# Side-chain replacements in a minibinder against Cmr5

The target was the CRISPR type III-B/RAMP module-associated protein Cmr5, from Cyanobacteriota.

Target sequence: MAWEDFSLDKIAHNLVYEYRNDDKETVNQVHKMRTTVAYGLERFWGEHQRLNGRKSAYWKDTWNKLVEIMGQAEITVPNNAQDLWDSEVFPPKYRKVTLAILTQLCDSMVWWTQRYKPTRNNATEDDN

Starting binder sequence: SSEESARNWHEFLKLLLLYGRDSPDVERPEQLVVRGIAFIRENPGKLTSPEATRKAFEDFIAAQ

A model of the two together, with the target as the first chain:
Amino acid sequence: MAWEDFSLDKIAHNLVYEYRNDDKETVNQVHKMRTTVAYGLERFWGEHQRLNGRKSAYWKDTWNKLVEIMGQAEITVPNNAQDLWDSEVFPPKYRKVTLAILTQLCDSMVWWTQRYKPTRNNATEDDN
Amino acid sequence: SSEESARNWHEFLKLLLLYGRDSPDVERPEQLVVRGIAFIRENPGKLTSPEATRKAFEDFIAAQ
């Protein structure tokens, strides 16, 4: 009900839904995303280049949605390492609000991932 | 409709992000953004029109 009115949760759901049936290592990338936001946007962006296949695609799709969200608020998020590190191109306040959105997006993605886990799967819920 | 509600949510988010980006008074813009998102989640009925959305944003900011 409320999630259809809150587009951030809908975006998170659609990202998780796309990957919900992938192997466990790919599905669990969402937890790595959530912890990686603590290390900044540059580290988060770089993971799609380090990873391969559907894992890389998951990180890249998530970043692309962040760019779309921030673009609706007229904040251009760079899609390359040089500009992400450049405070003349991407000022600290822009960076701070962008990271807040990414954190909220990843929190919501973690929530949706837990909803799609099988109830018989003894893969530990991360809140253990 | 749910499409109209989504547009109002996007407008509130835009206002919130621009305020956190531009306001010199906001020392912790990341915390303001988190609280604004919580506000929407707690008040889903306040974003029913562009005018209501602007008022909800102004009320949220005033309460900070």
């Amino acid at each position: 009900m409320a999630w259809e009115d809150f587009s951030l949760d809908k975006i998170a759901h659609n990202l998780v839904y796309e990957y919900r049936n992938d192997d466990k290592e790919t599905v669990n990338q969402v937890h790595k995303m959530r912890t990686t936001v603590a290390y900044g946007l540059e580290r988060f962006w770089g993971e799609h280049q380090r990873l391969n296949g559907r894992k890389s695609a998951y990180w890249k799709d998530t970043w692309n949605k962040l760019v779309e969200i921030m673009g609706q608020a007229e904040i251009t998020v760079p899609n390359n390492a040089q500009d992400l590190w450049d405070s003349e191109v991407f000022p600290p306040k822009y960076r701070k609000v962008t990271l807040a959105i990414l954190t909220q997006l990843c929190d919501s993605m973690v929530w949706w991932t837990q909803r799609y886990k099988p109830t018989r799967n003894n893969a530990t819920e991360d809140d253990n | 409709s749910s499409e109209e509600s989504a547009r109002n949510w996007h407008e509130f988010l835009k206002l919130l992000l621009l305020y956190g980006r531009d306001s010199p008074d906001v020392e912790r813009p990341e915390q303001l953004v988190v609280r604004g998102i919580a506000f929407i989640r707690e008040n889903p009925g306040k974003l029913t029109s562009p005018e209501a959305t602007r008022k909800a944003f102004e009320d949220f900011i005033a309460a900070q």

All structures and outcomes described here were computed, and none was measured in an experiment.

## Round 1: P29A, I37V and I40L

These replacements lay in the binder's second helix, where P29 rested against target K93 and K96, I37 against target F6 and Q104, and I40 against F6. With them, predicted affinity fell below that of the starting design, which remained the reference, the best design so far. The variant could not be placed reliably on the target. Trimming two side chains may have loosened the packing, but no single replacement could be blamed.

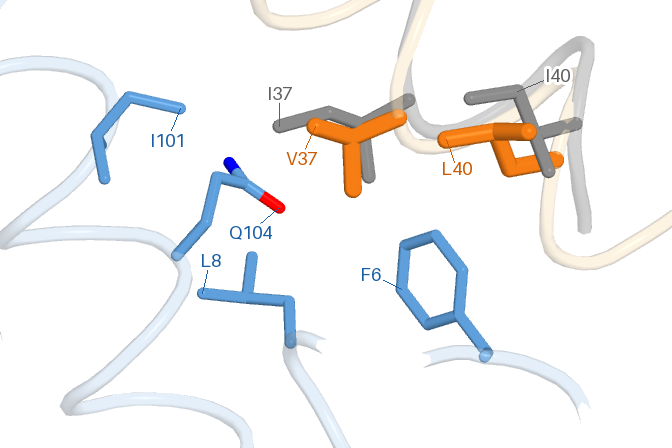
I37V and I40L near target F6, L8, I101 and Q104, with old side chains gray, new ones orange and target residues blue. Here and below, any dashes link polar atoms that lie close in one sampled model; the text goes by what most predictions agree on, which may be fewer bonds.

## Round 2: R21E, S23A and E27D

Binder R21, in the first helix, hydrogen-bonded to the backbone of target E74 and lay against I75 and Y94. In the binder's loop, S23 made a backbone hydrogen bond to target K93, and E27 grazed target K96. The variant was dropped, as it was predicted to bind far worse. No dependable pose emerged. Putting a negative charge near target E74 was a plausible cause, though it was never tested alone.

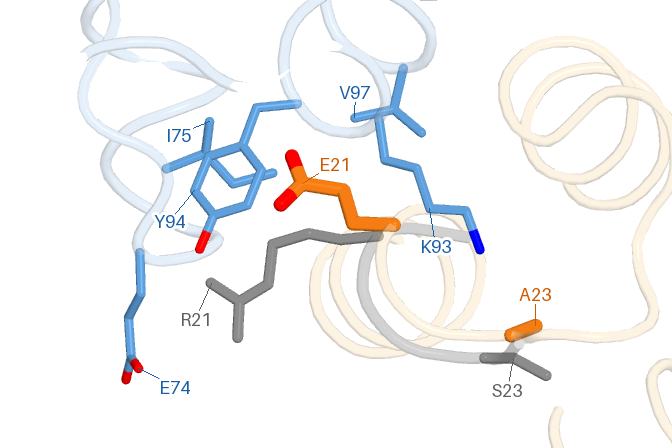
R21E and S23A laid onto the reference pose, near target E74, I75, K93 and Y94.

## Round 3: H10L, K14Y and V26W

On the binder's first helix, H10 touched target S7 and hydrogen-bonded to Q72, while K14 touched target A73 and formed a salt bridge with E74. Binder V26, in the loop, brushed target K93. Against the reference, this variant was expected to be the weaker binder. Its placement was uncertain, so lost polar contacts could not be distinguished from crowding by the new aromatic rings.

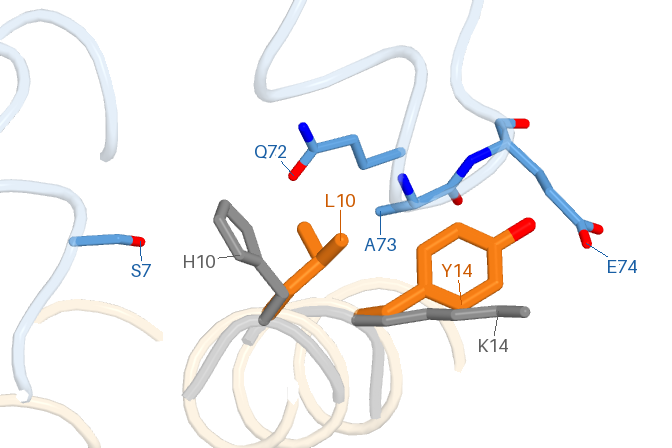
H10L and K14Y laid onto the reference pose, near target S7, Q72, A73 and E74.

## Round 4: L17Y, E30I and I37V

Binder L17 reached from the first helix into a nonpolar patch of target M70, A73, V97 and I101. On the second helix, E30 skimmed target K96 and A100, and I37 met target F6 and Q104. These replacements sent predicted affinity sharply down and left no trustworthy pose. Tyrosine may have been too large and polar for the patch, although the other changes could have contributed.

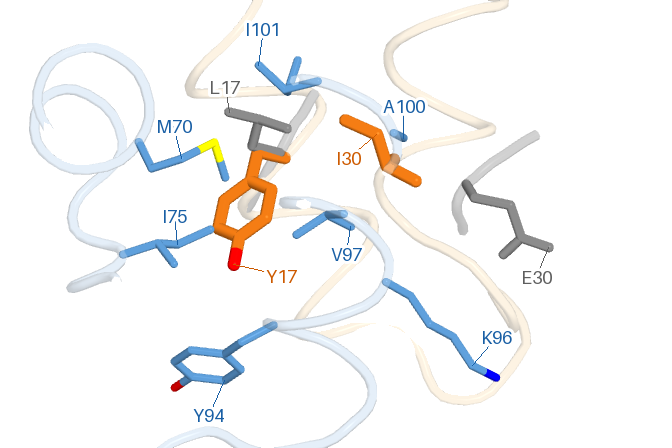
L17Y and E30I laid onto the reference pose, near target M70, K96, V97, A100 and I101.

## Round 5: G20I

Binder G20, late in the first helix, had no side chain and only grazed target K93 and V97. The G20I variant was a keeper, predicted to bind better, and became the reference. I20 packed against target V97 and made a backbone hydrogen bond to K93, suggesting that it filled an empty space. Elsewhere, binder R21 gained a salt bridge with target E74 and binder L13 reached target I101, while binder W9, K14 and L17 lost some packing.

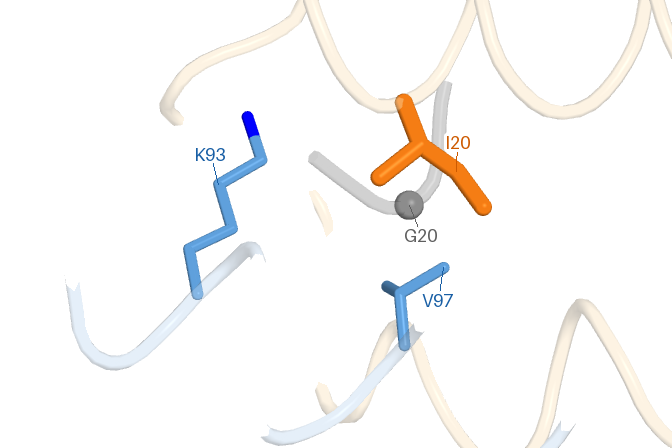
G20I beside target K93 and V97.

## Round 6: L18K

Binder L18, on the first helix, leaned on target A73. Compared with the reference, the L18K variant was modelled as an about equally good binder and was not carried forward. Lysine made only glancing contact with A73, so the leucine's packing there had probably contributed little.

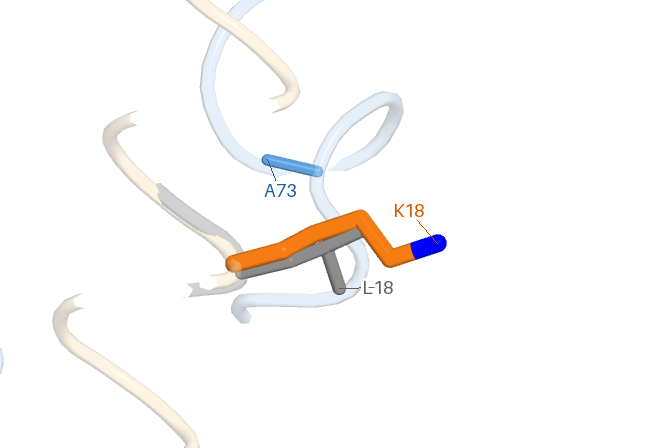
L18K beside target A73.

## Round 7: R41V

Binder R41, on the second helix, formed a salt bridge with target D9 and a hydrogen bond to Q104. With valine in its place, computed affinity fell steeply, and the variant had no reliable pose. A short nonpolar side chain can make neither interaction, which likely explained the loss.

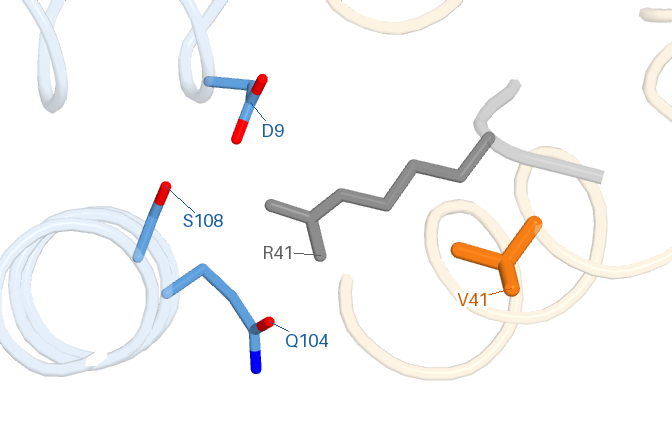
R41V near target D9, Q104 and S108.

## Round 8: S5L, H10M and L18K

Along the reference's first helix, S5 had no persistent target contact, H10 lay against target F6 and Q72, and L18 against target A73. This variant was kept as the new reference, with better predicted binding. M10 packed against target S7, K18 retained the contact with A73, and L5 found no regular partner. Binder I20 and P29 also gained packing against target K93. The flexible methionine was a plausible contributor, since L18K alone had been neutral, but its effect was not isolated.

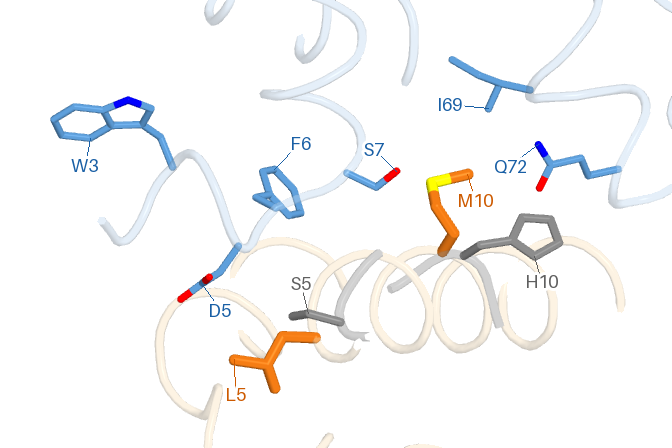
H10M and S5L near target D5, F6, S7, I69 and Q72.

## Round 9: E30R

Binder E30 sat against target K96. Relative to the reference, the E30R variant was predicted to be much the weaker binder. Arginine did find contacts, touching target A100 and hydrogen-bonding to T103, while binder P29 shifted from target K93 to K96. Reversing the charge near that lysine probably cost more than the new contacts returned.

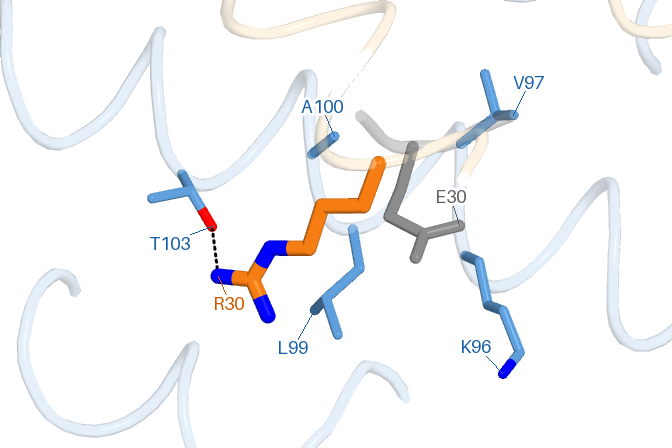
E30R near target K96, A100 and T103.

## Round 10: K14V

By this stage binder K14 touched only target Q72, without its original salt bridge. Replacing it with valine raised predicted affinity, and the variant became the reference. V14 covered both target Q72 and A73, while binder R21 gained contact with target I75 and binder I37 with target L8. A compact nonpolar side chain seemed to fit this stretch of target helix better than a long charged one.

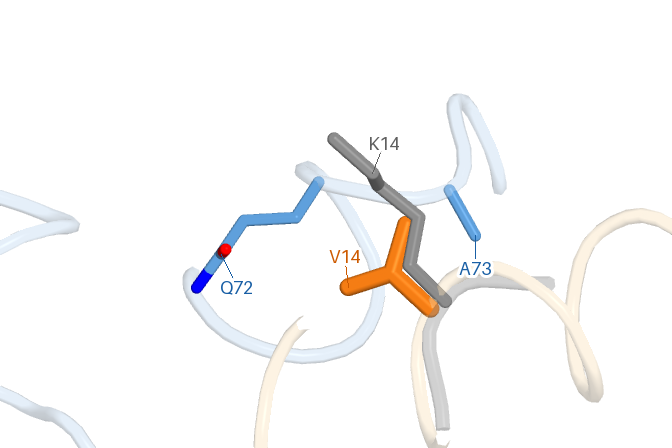
K14V beside target Q72 and A73.

## Round 11: L17A

Binder L17 was nestled against target M70, A73 and I101. The L17A variant was discarded, with far worse modelled binding. Alanine only brushed target A73 and I75, and binder R21, P29 and I37 lost packing too, although M10 reached target I69. The methyl group was most likely too small to cover the nonpolar patch.

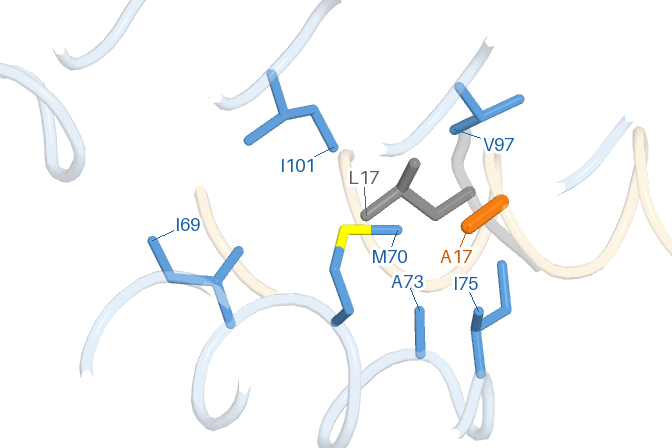
L17A among target M70, A73, I75, V97 and I101.

## Round 12: W9Q, L17I and A38R

On the binder's first helix, W9 touched target S7, and L17 met target M70, A73 and I101. A38, on the second helix, had no lasting contact. Against the reference, this variant was expected to be the stronger binder, and it took over that role.

I17 held the leucine's contacts and added target V97, whereas Q9 scarcely reached S7 and R38 had no steady partner. Binder M10 gained target I69, P29 traded target V97 for K96, and L13 and E30 lost packing. Isoleucine may have suited the patch better, but the gain could be assigned only to the replacements together.

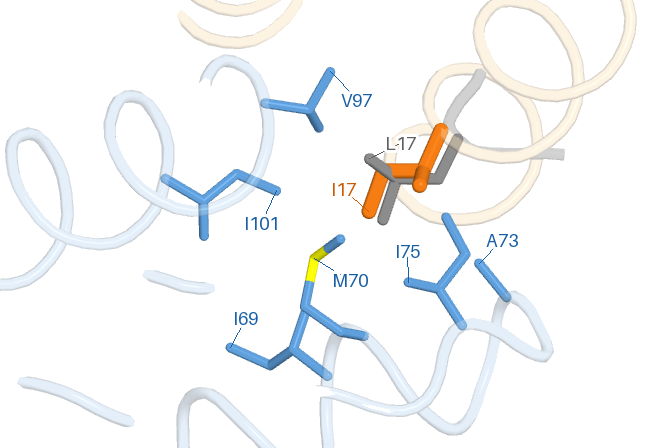
L17I among target M70, A73, V97 and I101.

## Round 13: E3G, R7L and R41A

Early in the binder's first helix, E3 rested on target F6 and R7 had no consistent contact. Binder R41 still engaged target D9 and Q104. With these replacements, predicted affinity fell. L7 picked up target F6, but G3 merely grazed target K10, and A41 lost the arginine's interactions. This was consistent with R41V, although the decline was smaller and the other changes blurred its cause.

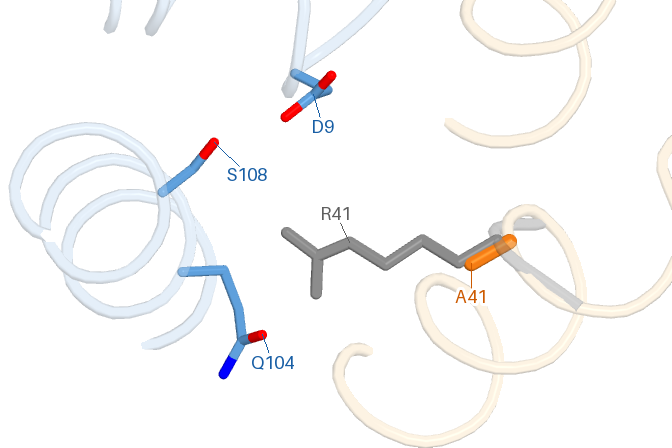
R41A near target D9, Q104 and S108.

## Round 14: R7E, Q9I and I37T

Binder R7 had no stable partner, Q9 lightly touched target S7, and I37 lay against target Q104. The variant was dropped, being predicted to bind far worse. E7 stayed unengaged, I9 packed against target S7, and T37 only skimmed target L8 and Q104. Binder L13 and V33 gained packing, but M10 lost target I69 and I20 lost its hold on target K93. Smaller, more polar threonine may have loosened the fit, though the effects could not be separated.

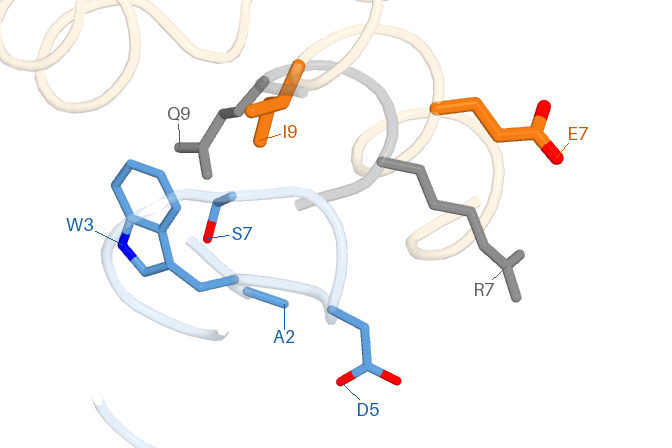
Q9I and R7E near target A2, W3, D5 and S7.

## Round 15: L13W

Binder L13, midway along the first helix, only just reached target I69. Compared with the reference, L13W was modelled as a much weaker binder. Yet tryptophan contacted target F6, I69, M70 and I101 and hydrogen-bonded to the I69 backbone. Among other shifts, binder M10 lost target S7 and I69, and binder V14 lost target Q72, so the large ring may have displaced its neighbors.

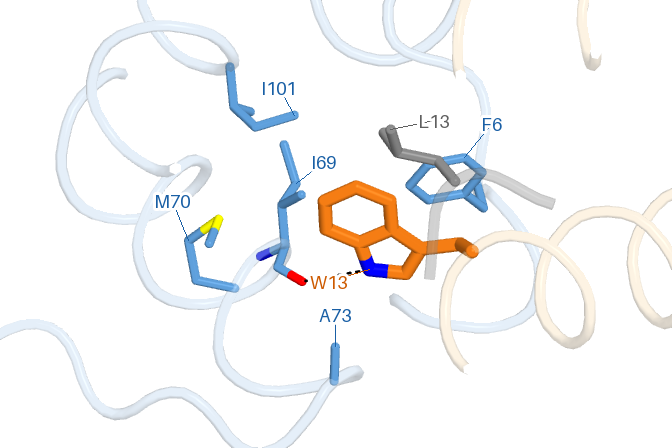
L13W among target F6, I69, M70 and I101.

## Round 16: L13I

The same binder leucine, with its faint contact to target I69, was exchanged for its isomer. Predicted affinity fell, and the reference stood. I13 packed against target F6 and L8, and binder V33 gained target I101, but binder R21 lost a backbone hydrogen bond to target K93. Branching nearer the backbone may have shifted the helix, though the contacts gave no clear explanation.

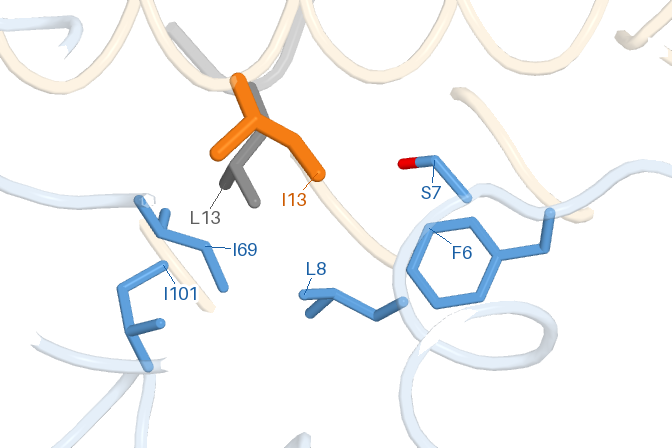
L13I near target F6, L8, I69 and I101.

## The final design: S5L, W9Q, H10M, K14V, L17I, L18K, G20I and A38R

The best design overall came from round 12 and included the replacements kept in rounds 5, 8 and 10. It was predicted to bind far better than the start, with a confidently modelled interface.

Final binder sequence: SSEELARNQMEFLVLLIKYIRDSPDVERPEQLVVRGIRFIRENPGKLTSPEATRKAFEDFIAAQ

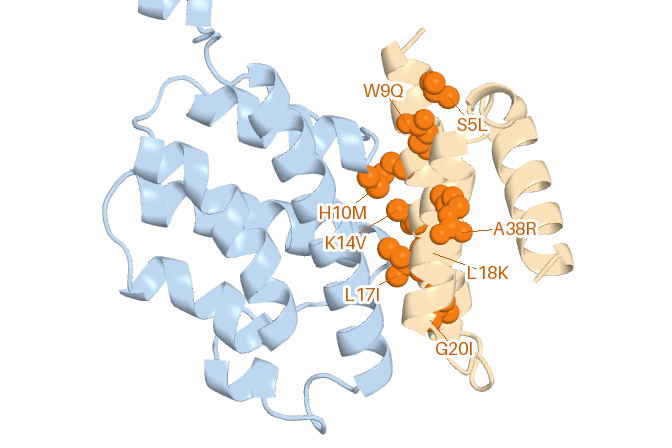
The whole final complex, with the target pale blue, the binder pale orange and side chains that differ from the start as orange spheres.

## What Cmr5 wanted from a binder

The predictions favored medium-sized aliphatic side chains against the target's helices: binder I17 on target M70, A73, V97 and I101, flanked by V14 on target Q72 and A73 and I20 on target K93 and V97. Binder M10, P29, V33 and I37 extended the packing, although none was tested alone. Position 18 accepted either leucine or lysine.

Around this core, the predictions favored arginines facing acidic residues, with binder R41 on target D9 and, less directly supported, binder R21 on target E74. Backbone hydrogen bonds also tied binder I20, R21 and S23 to target K93.

They disfavored shrinking binder position 17 to alanine, removing R41, or putting arginine at position 30 near target K96. At position 13 they preferred leucine to both tryptophan and isoleucine, even though each of those touched more of the target.